Designing a minibinder for a putative acetyltransferase

Our target is a putative acetyltransferase from Pseudomonadota. The site spans strands, helices and loops, and mixes aromatic side chains with charged groups and exposed backbone.

Here is the target: MIHIRKSGRDDASALAAIWRDSVLATHDFLSRDDFIEIEKLVCEQYLLKAEIWVAVEDGRPVGFLGMTESHIDSLFIAPDQHGKGIGRQMIAHARALAGIPTVDVNEQNVQAVRFYRHMGFVETGRSPTDDQGRPYPLVHMRLGEQKPTDD

And here is our starting binder, 90 residues long: MTEAERIKEEALEGARRFMRELRALIRSPNYTEEEKRRWRKTYRKLQEVVRELERHGSLEDVKKWSNAYKLPLVTFIMRELNARNGGAAS

Folding the sequences together gives this model.
């Protein structure tokens, strides 16, 4: 059974591992030195200071949701915990907190776009591609006023 | 250039770059007012951090104030990484 609670200081190591495994599984574009610097900021600042909610199964963190106001800054599920409906429960939690949560997704992250559409999010806009070559445009999405579709 | 001056310059450049990104988002016709309201809040907080950092000249002062902007900066980085690598599989 999945339980969702607010993060505490003792969660930081487990959440960092979830984040690291998720980012590394997708063959990021960062050098190893850049990744180490970013990981340090994530561990020392974000995971300790941001508003973060943790999905827990059998006493272990299995995913987390970071929010600023009604915007989803992060939604990461441990890669070996995918397919268990944890993401849907985290979105239901975000809706309970914020009413109409929003999120940004790269259009090339086809799986995430499909997930948010399945949860009832609709596209509200896109960021323009600048001349400095952002690799993929961002799709801006918000949860529609209709309930998420059932699986 | 001293070490303190280099660290200050790097922190200011990072914060100013983030402010430019936020300003572009706030001015775009492609976003809702609620989305823009959130970005305006972050912009104002970062603007104050930059002003305080510019007023302080010692390395200790620079370190103190550069730490104050690190959460907005890393939150922006997390949003970028989440957009590319985040989300839940089915």

All structures and outcomes here are computed predictions, unverified by measurement.

We begin with the binder's third helix and tail lying along the site. Every replacement is in the binder, and each candidate is built from the running best and compared with it.

The first candidate combines N30E and M78F. Loop residue N30 has no steady partner, while M78, in helix 3, nestles among the target's W19, V42, Y46, F64 and F76. This variant is predicted to bind less tightly than the start, which we keep. It has no reliable placement on the target; perhaps a rigid ring fits that pocket less well than flexible methionine.

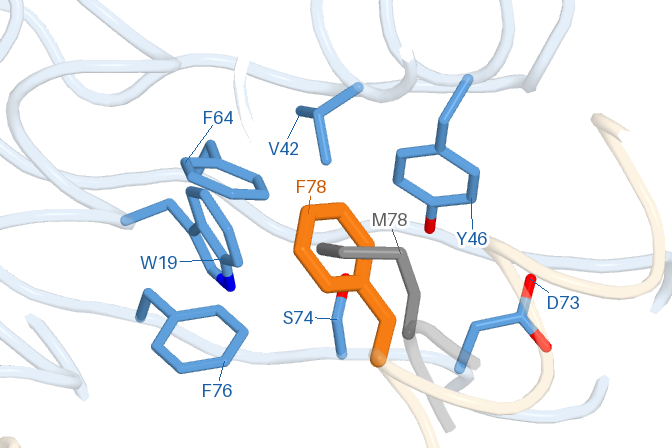
M78F, with the old side chain gray, the new one orange, and target residues including W19, Y46 and F64 blue. Here and below, any dashes link polar atoms that lie close in one sampled model; some don't hold up in repeat predictions, and the text doesn't count them.

Next come Y31N and M78D. Loop residue Y31 only grazes the target's P128, and M78 fills the aromatic pocket. With these in place, predicted binding is weaker, so neither stays. The model settles on no trustworthy arrangement. Burying a charge among aromatic rings is a plausible cost, though we cannot separate the two changes.

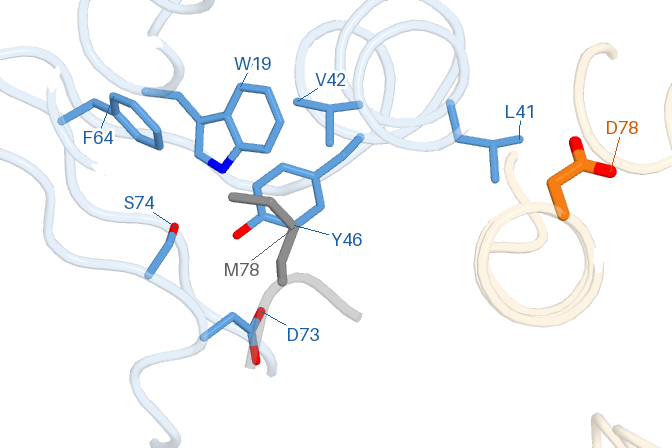
M78D, overlaid on the earlier pose, near target W19, Y46 and F64.

Now take A83F, in helix 3. The alanine rests against the target's V105, and its backbone hydrogen-bonds to target N106 and N109. For this variant, computed affinity declines, and alanine stays. No dependable pose emerges, but a residue held so close by its backbone probably has little room for a ring.

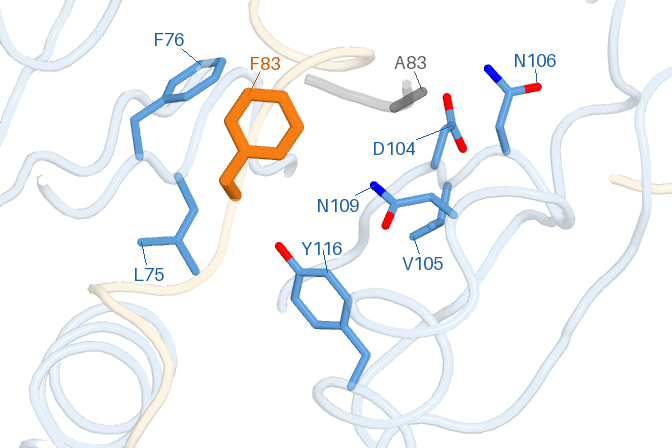
A83F, overlaid on the earlier pose, near target V105, N106 and N109.

Consider Y31P, which replaces the tyrosine grazing target P128. The predicted hold on the target is far tighter, and this becomes the running best. Proline lies against target P135. Binder N30, N67 and R84 gain contacts with target P128, Q45 and Y136 respectively, while M78 leaves target V42. Exchanging the bulky ring for a compact residue may let the loop, and the whole binder, seat better.

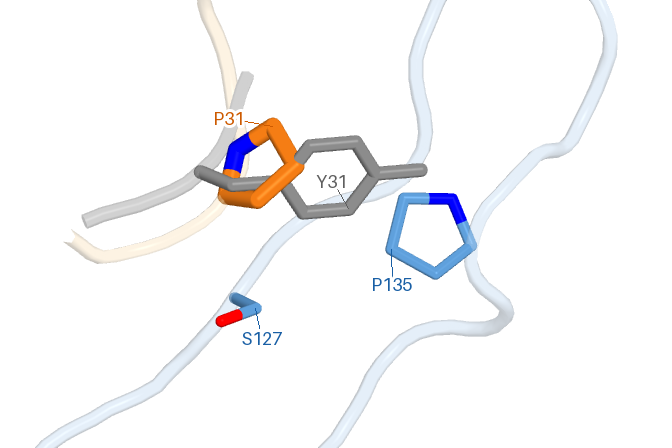
Y31P, with the two binders overlaid, near target S127 and P135.

We turn to N30D with E80Q. N30 now touches the target's P128 and D130 and hydrogen-bonds to its T129 backbone; E80, in helix 3, has no steady partner. Modelled binding stays put, as does the running best. D30 keeps only target P128, Q80 meets target D131, and binder R84 stops packing against target Y136. Gains and losses may cancel.

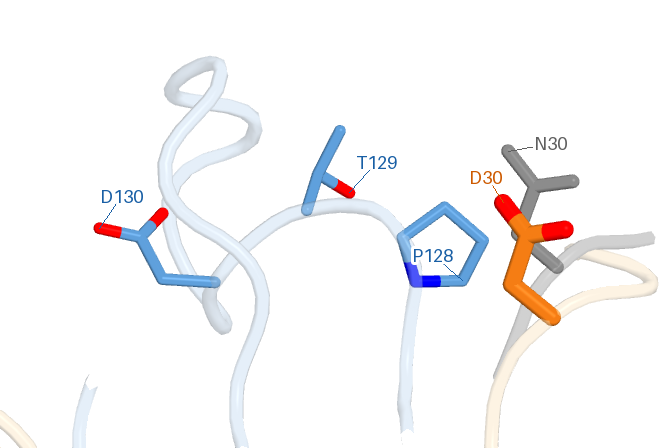
N30D beside target P128, T129 and D130.

The next candidate carries E9R and F18L in helix 1, and N67D and E80Q in helix 3. Only N67 has a steady contact, a hydrogen bond to target Q45. This variant is expected to bind less tightly, and we leave it. D67 keeps that bond and adds a salt bridge to target K49, while binder E35 loses its bond to target S127. With other contacts also gained, the decline has no clear explanation.

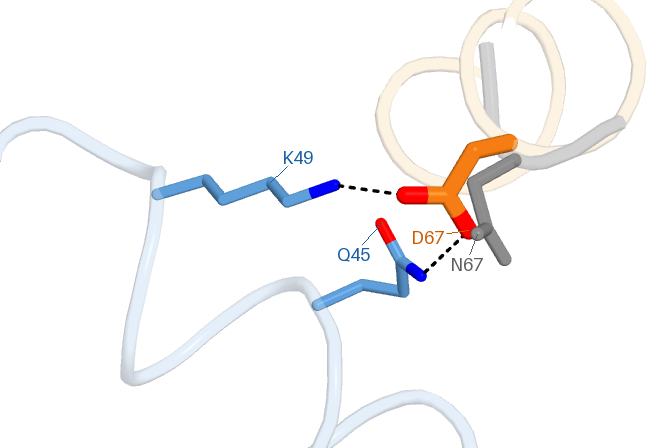
N67D beside target Q45 and K49.

What about N82Y? This helix 3 asparagine sits against the target's D73, S74 and F76 and hydrogen-bonds to its L75 backbone. With tyrosine in place, predicted binding is far weaker, so asparagine stays. The ring reaches target Y116 and bonds to it, but the backbone bond goes, the binder shifts, and contacts with target P128, S127 and Q45 are lost. Making room for tyrosine seems to disturb distant parts of the interface.

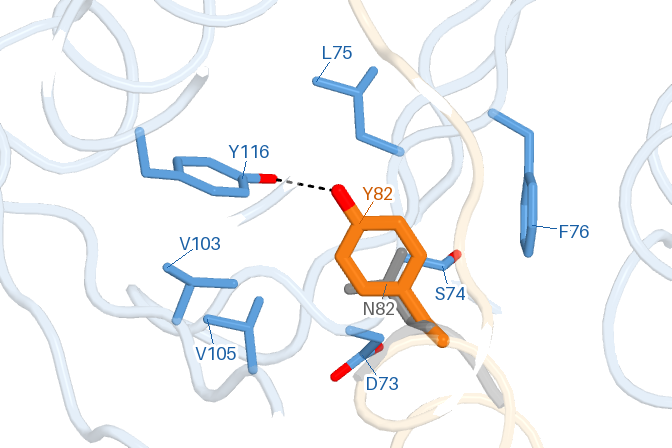
N82Y among target S74, L75, F76 and Y116.

Now we combine E35M, M78I, N82R and A83L. E35, in helix 2, bonds to target S127 and touches target H140; the others occupy the aromatic pocket and the sites at target L75 and V105. Computed affinity declines sharply, and none is kept. No reliable pose is found. Crowding at binder positions 82 and 83 would fit the earlier single replacements.

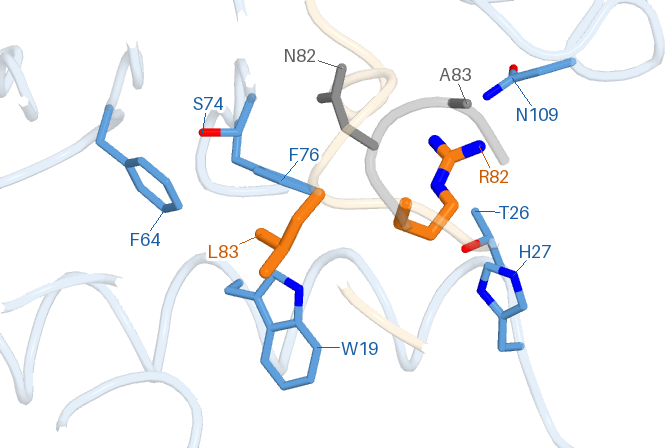
N82R and A83L with target W19, S74, F76 and N109.

Next are L25M, R38M, R84M and A88I. L25, in helix 1, brushes target R134 and P135, and R38, in helix 2, forms a salt bridge with target D104. R84, in helix 3, contacts target F29, N109 and Y136, and tail residue A88 touches target I77 and F115. The predicted hold is far looser, so we keep none. The binder shifts, M38 has no steady partner, and M84 trades target F29 and Y136 for N106. Methionine cannot reproduce arginine's polar interactions, which may contribute.

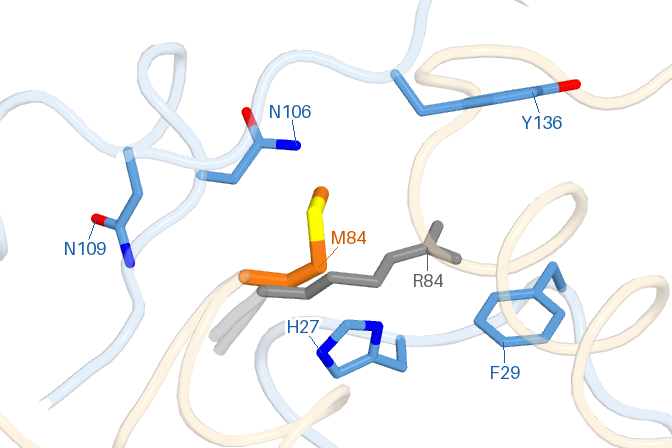
R84M near target F29, N106, N109 and Y136.

Take S28H, M78I, N82Y and R84Y together. Loop residue S28 skims target D130, while the other three engage the aromatic pocket, the target's L75 backbone and its Y136. Modelled binding goes down steeply, and the running best stands. There is no credible pose to inspect, though N82Y, costly alone, is a reasonable suspect.

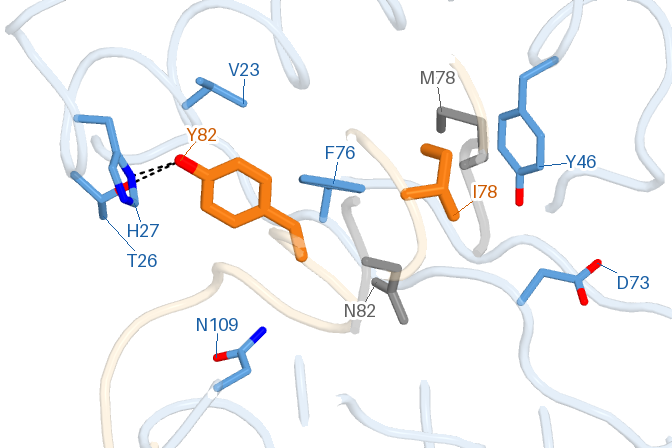
N82Y and M78I with target Y46, D73 and F76.

Then we have N30I, E35S, R38K and G87L. The first three original residues make polar contacts with target T129, S127 and D104, and G87, in the tail, pairs backbone to backbone with target L75. This variant is predicted to bind far less tightly and is set aside. Leucine finds hydrophobic company at target L75, A112, F115 and Y116, but the binder shifts and all those polar links vanish. The added packing apparently cannot repay them.

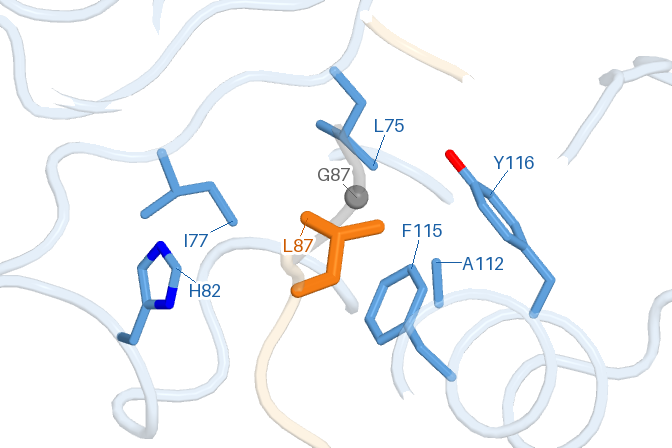
G87L among target L75, A112, F115 and Y116.

A83N and G87W replace two small residues whose backbones bond to target N106 and L75. With both in place, expected binding is weaker, and neither stays. N83 retains its backbone bonds, and W87 bonds to target L75 while touching its I77, H82, F115 and Y116. Binder N67 loses its bond to target Q45. The extra bulk may strain the fit, but the contacts do not settle it.

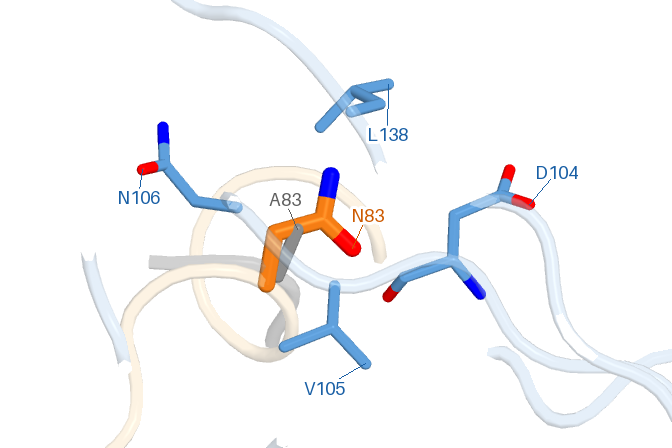
A83N beside target D104, V105, N106 and L138.

Consider R37A in helix 2 with P72L in helix 3, where neither original residue steadily touches the target. For this variant, predicted affinity improves, and both replacements carry forward. The new residues have no steady partners either, though binder L71 now meets target Q45. Removing a proline may steady the main binding helix, but neither change is tested alone.

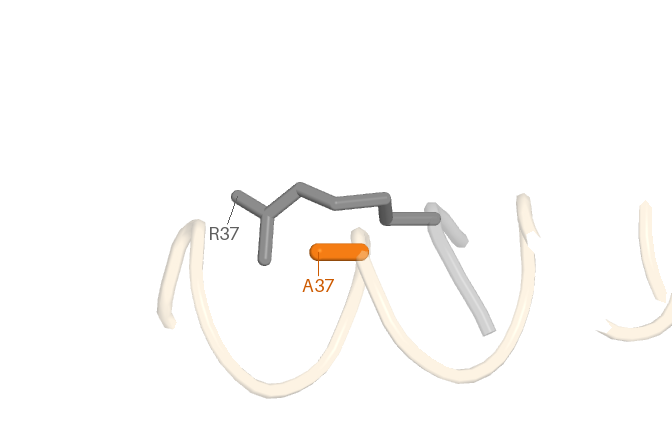
R37A, with no target residue near enough to draw.

Now come E21T, P31T, E35S and T75I. In the current pose, E21 of helix 1 lies near the like-charged target D130, and P31 rests on target S127. E35 bonds to target T124 and H140 but sits near its acidic D104, while T75 of helix 3 skims target Y46, T68 and D73. The computed hold is neither tighter nor looser, so nothing is adopted. I75 settles against target Y46, and the others make only glancing contact. Relief of repulsion may offset lost hydrogen bonds, and proline at 31 appears dispensable here.

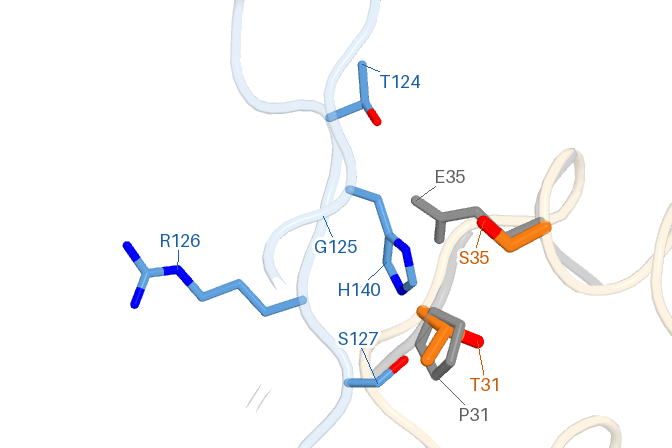
E35S and P31T near target T124, S127 and H140.

Here is N30D alone, at a point where N30 merely brushes target R126. Predicted binding stays put, and we retain asparagine. Aspartate lies against target P128, suggesting that this loop position accepts either of these similarly shaped side chains.

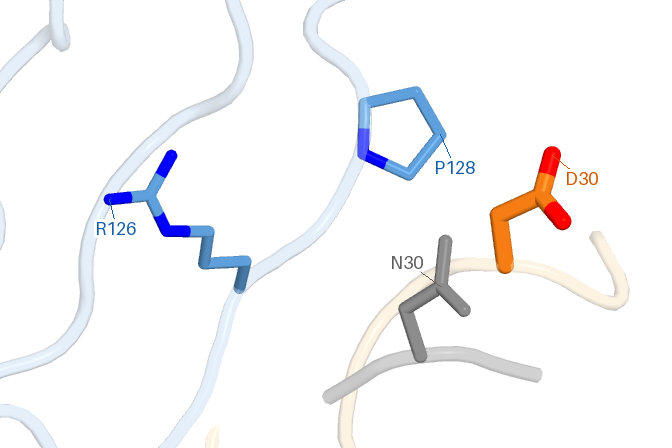
N30D beside target R126 and P128.

Next we pair K41T with S90D. K41, in helix 2, forms a salt bridge with target E69, and the terminal S90 makes a backbone bond to target G85. This variant is expected to bind about as tightly as the running best, which stays. T41 loses its partner, while D90 pairs with target R88 and touches its F115 and M119. One salt bridge may simply substitute for another.

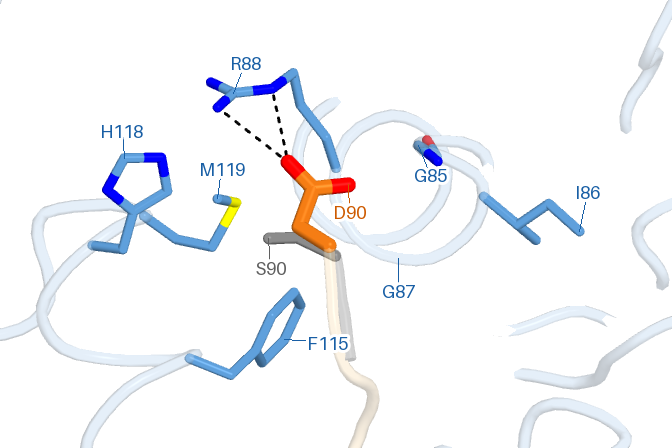
S90D near target R88, F115 and M119.

N67S and R79P both fall in helix 3. N67 bonds to target Q45, while R79 bonds to target T68, leans on its H71 and forms a salt bridge with its D73. With these in place, modelled binding is far weaker, and both are dropped. No convincing pose results. Proline cannot supply that charge and probably distorts the helix, although serine may share the blame.

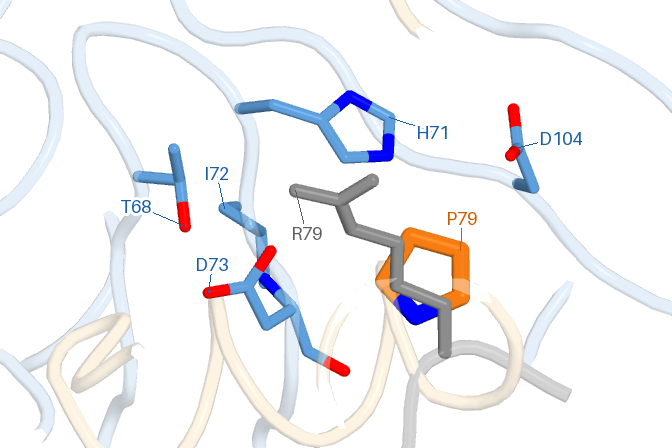
R79P, overlaid on the earlier pose, near target T68, H71 and D73.

Now take E35A, W39H and R55K in helix 2, with E80Q. E35 bonds to target T124 and H140 near the acidic D104, W39 touches target H140, and R55 and E80 have no steady partners. For this variant, computed affinity improves, and all four are kept. Q80 hydrogen-bonds to the side chain and backbone of target D131, which binder L25 and F76 also now touch. A35 and H39 make only light contact, and K55 has no steady partner. Removing negative charge near acidic target residues plausibly helps, but earlier combinations containing E80Q bring no gain, so it cannot take sole credit.

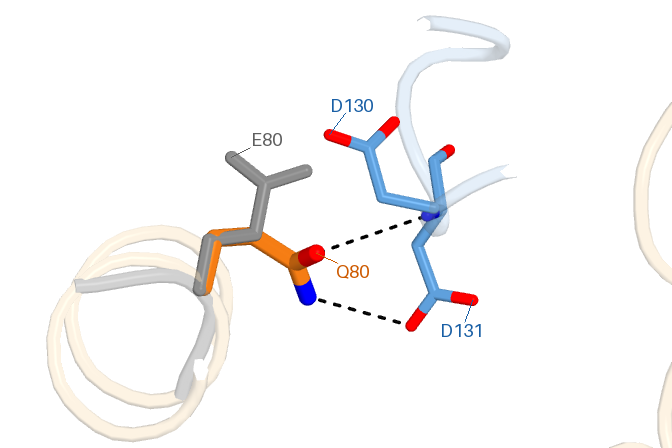
E80Q beside target D130 and D131.

That candidate is our overall best, carrying Y31P, E35A, R37A, W39H, R55K, P72L and E80Q. It is predicted to bind far better than the start, with a confidently modelled interface.

Its sequence is: MTEAERIKEEALEGARRFMRELRALIRSPNPTEEAKARHRKTYRKLQEVVRELEKHGSLEDVKKWSNAYKLLLVTFIMRQLNARNGGAAS

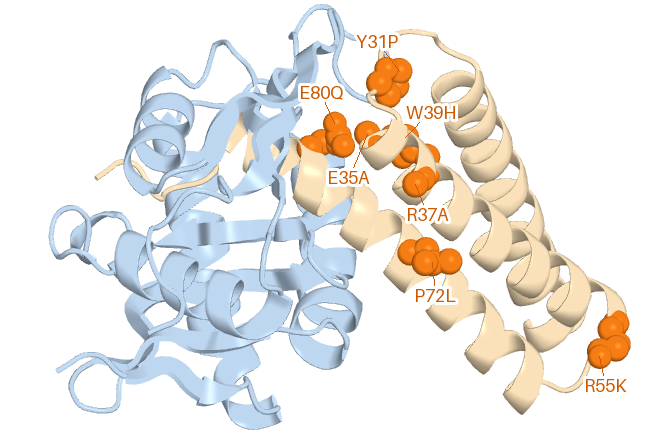
The final complex, with the target pale blue, the binder pale orange, and side chains that differ from the start as orange spheres.

So what does this target want? The predictions favor an uninterrupted third helix in the binder, with hydrophobic V74 and L81 flanking a flexible methionine at 78 in the aromatic pocket. They favor arginine at 79 facing target D73, a compact asparagine at 82 bonding to the target's L75 backbone, and small residues at 83 and 87, where the two backbones meet. Of these, only 82 and 83 are tested singly.

Around that core, the favored design places R38 by target D104, R84 by target D28, F29 and Y136, and a neutral hydrogen-bonding side chain at 80 by target D131. A compact residue suits binder position 31, while 30, 41 and 90 allow some variation. The predictions argue against a charge or ring at 78, proline within the binding helix, and extra bulk at 82, 83 or 87, even when that bulk appears to make new contacts.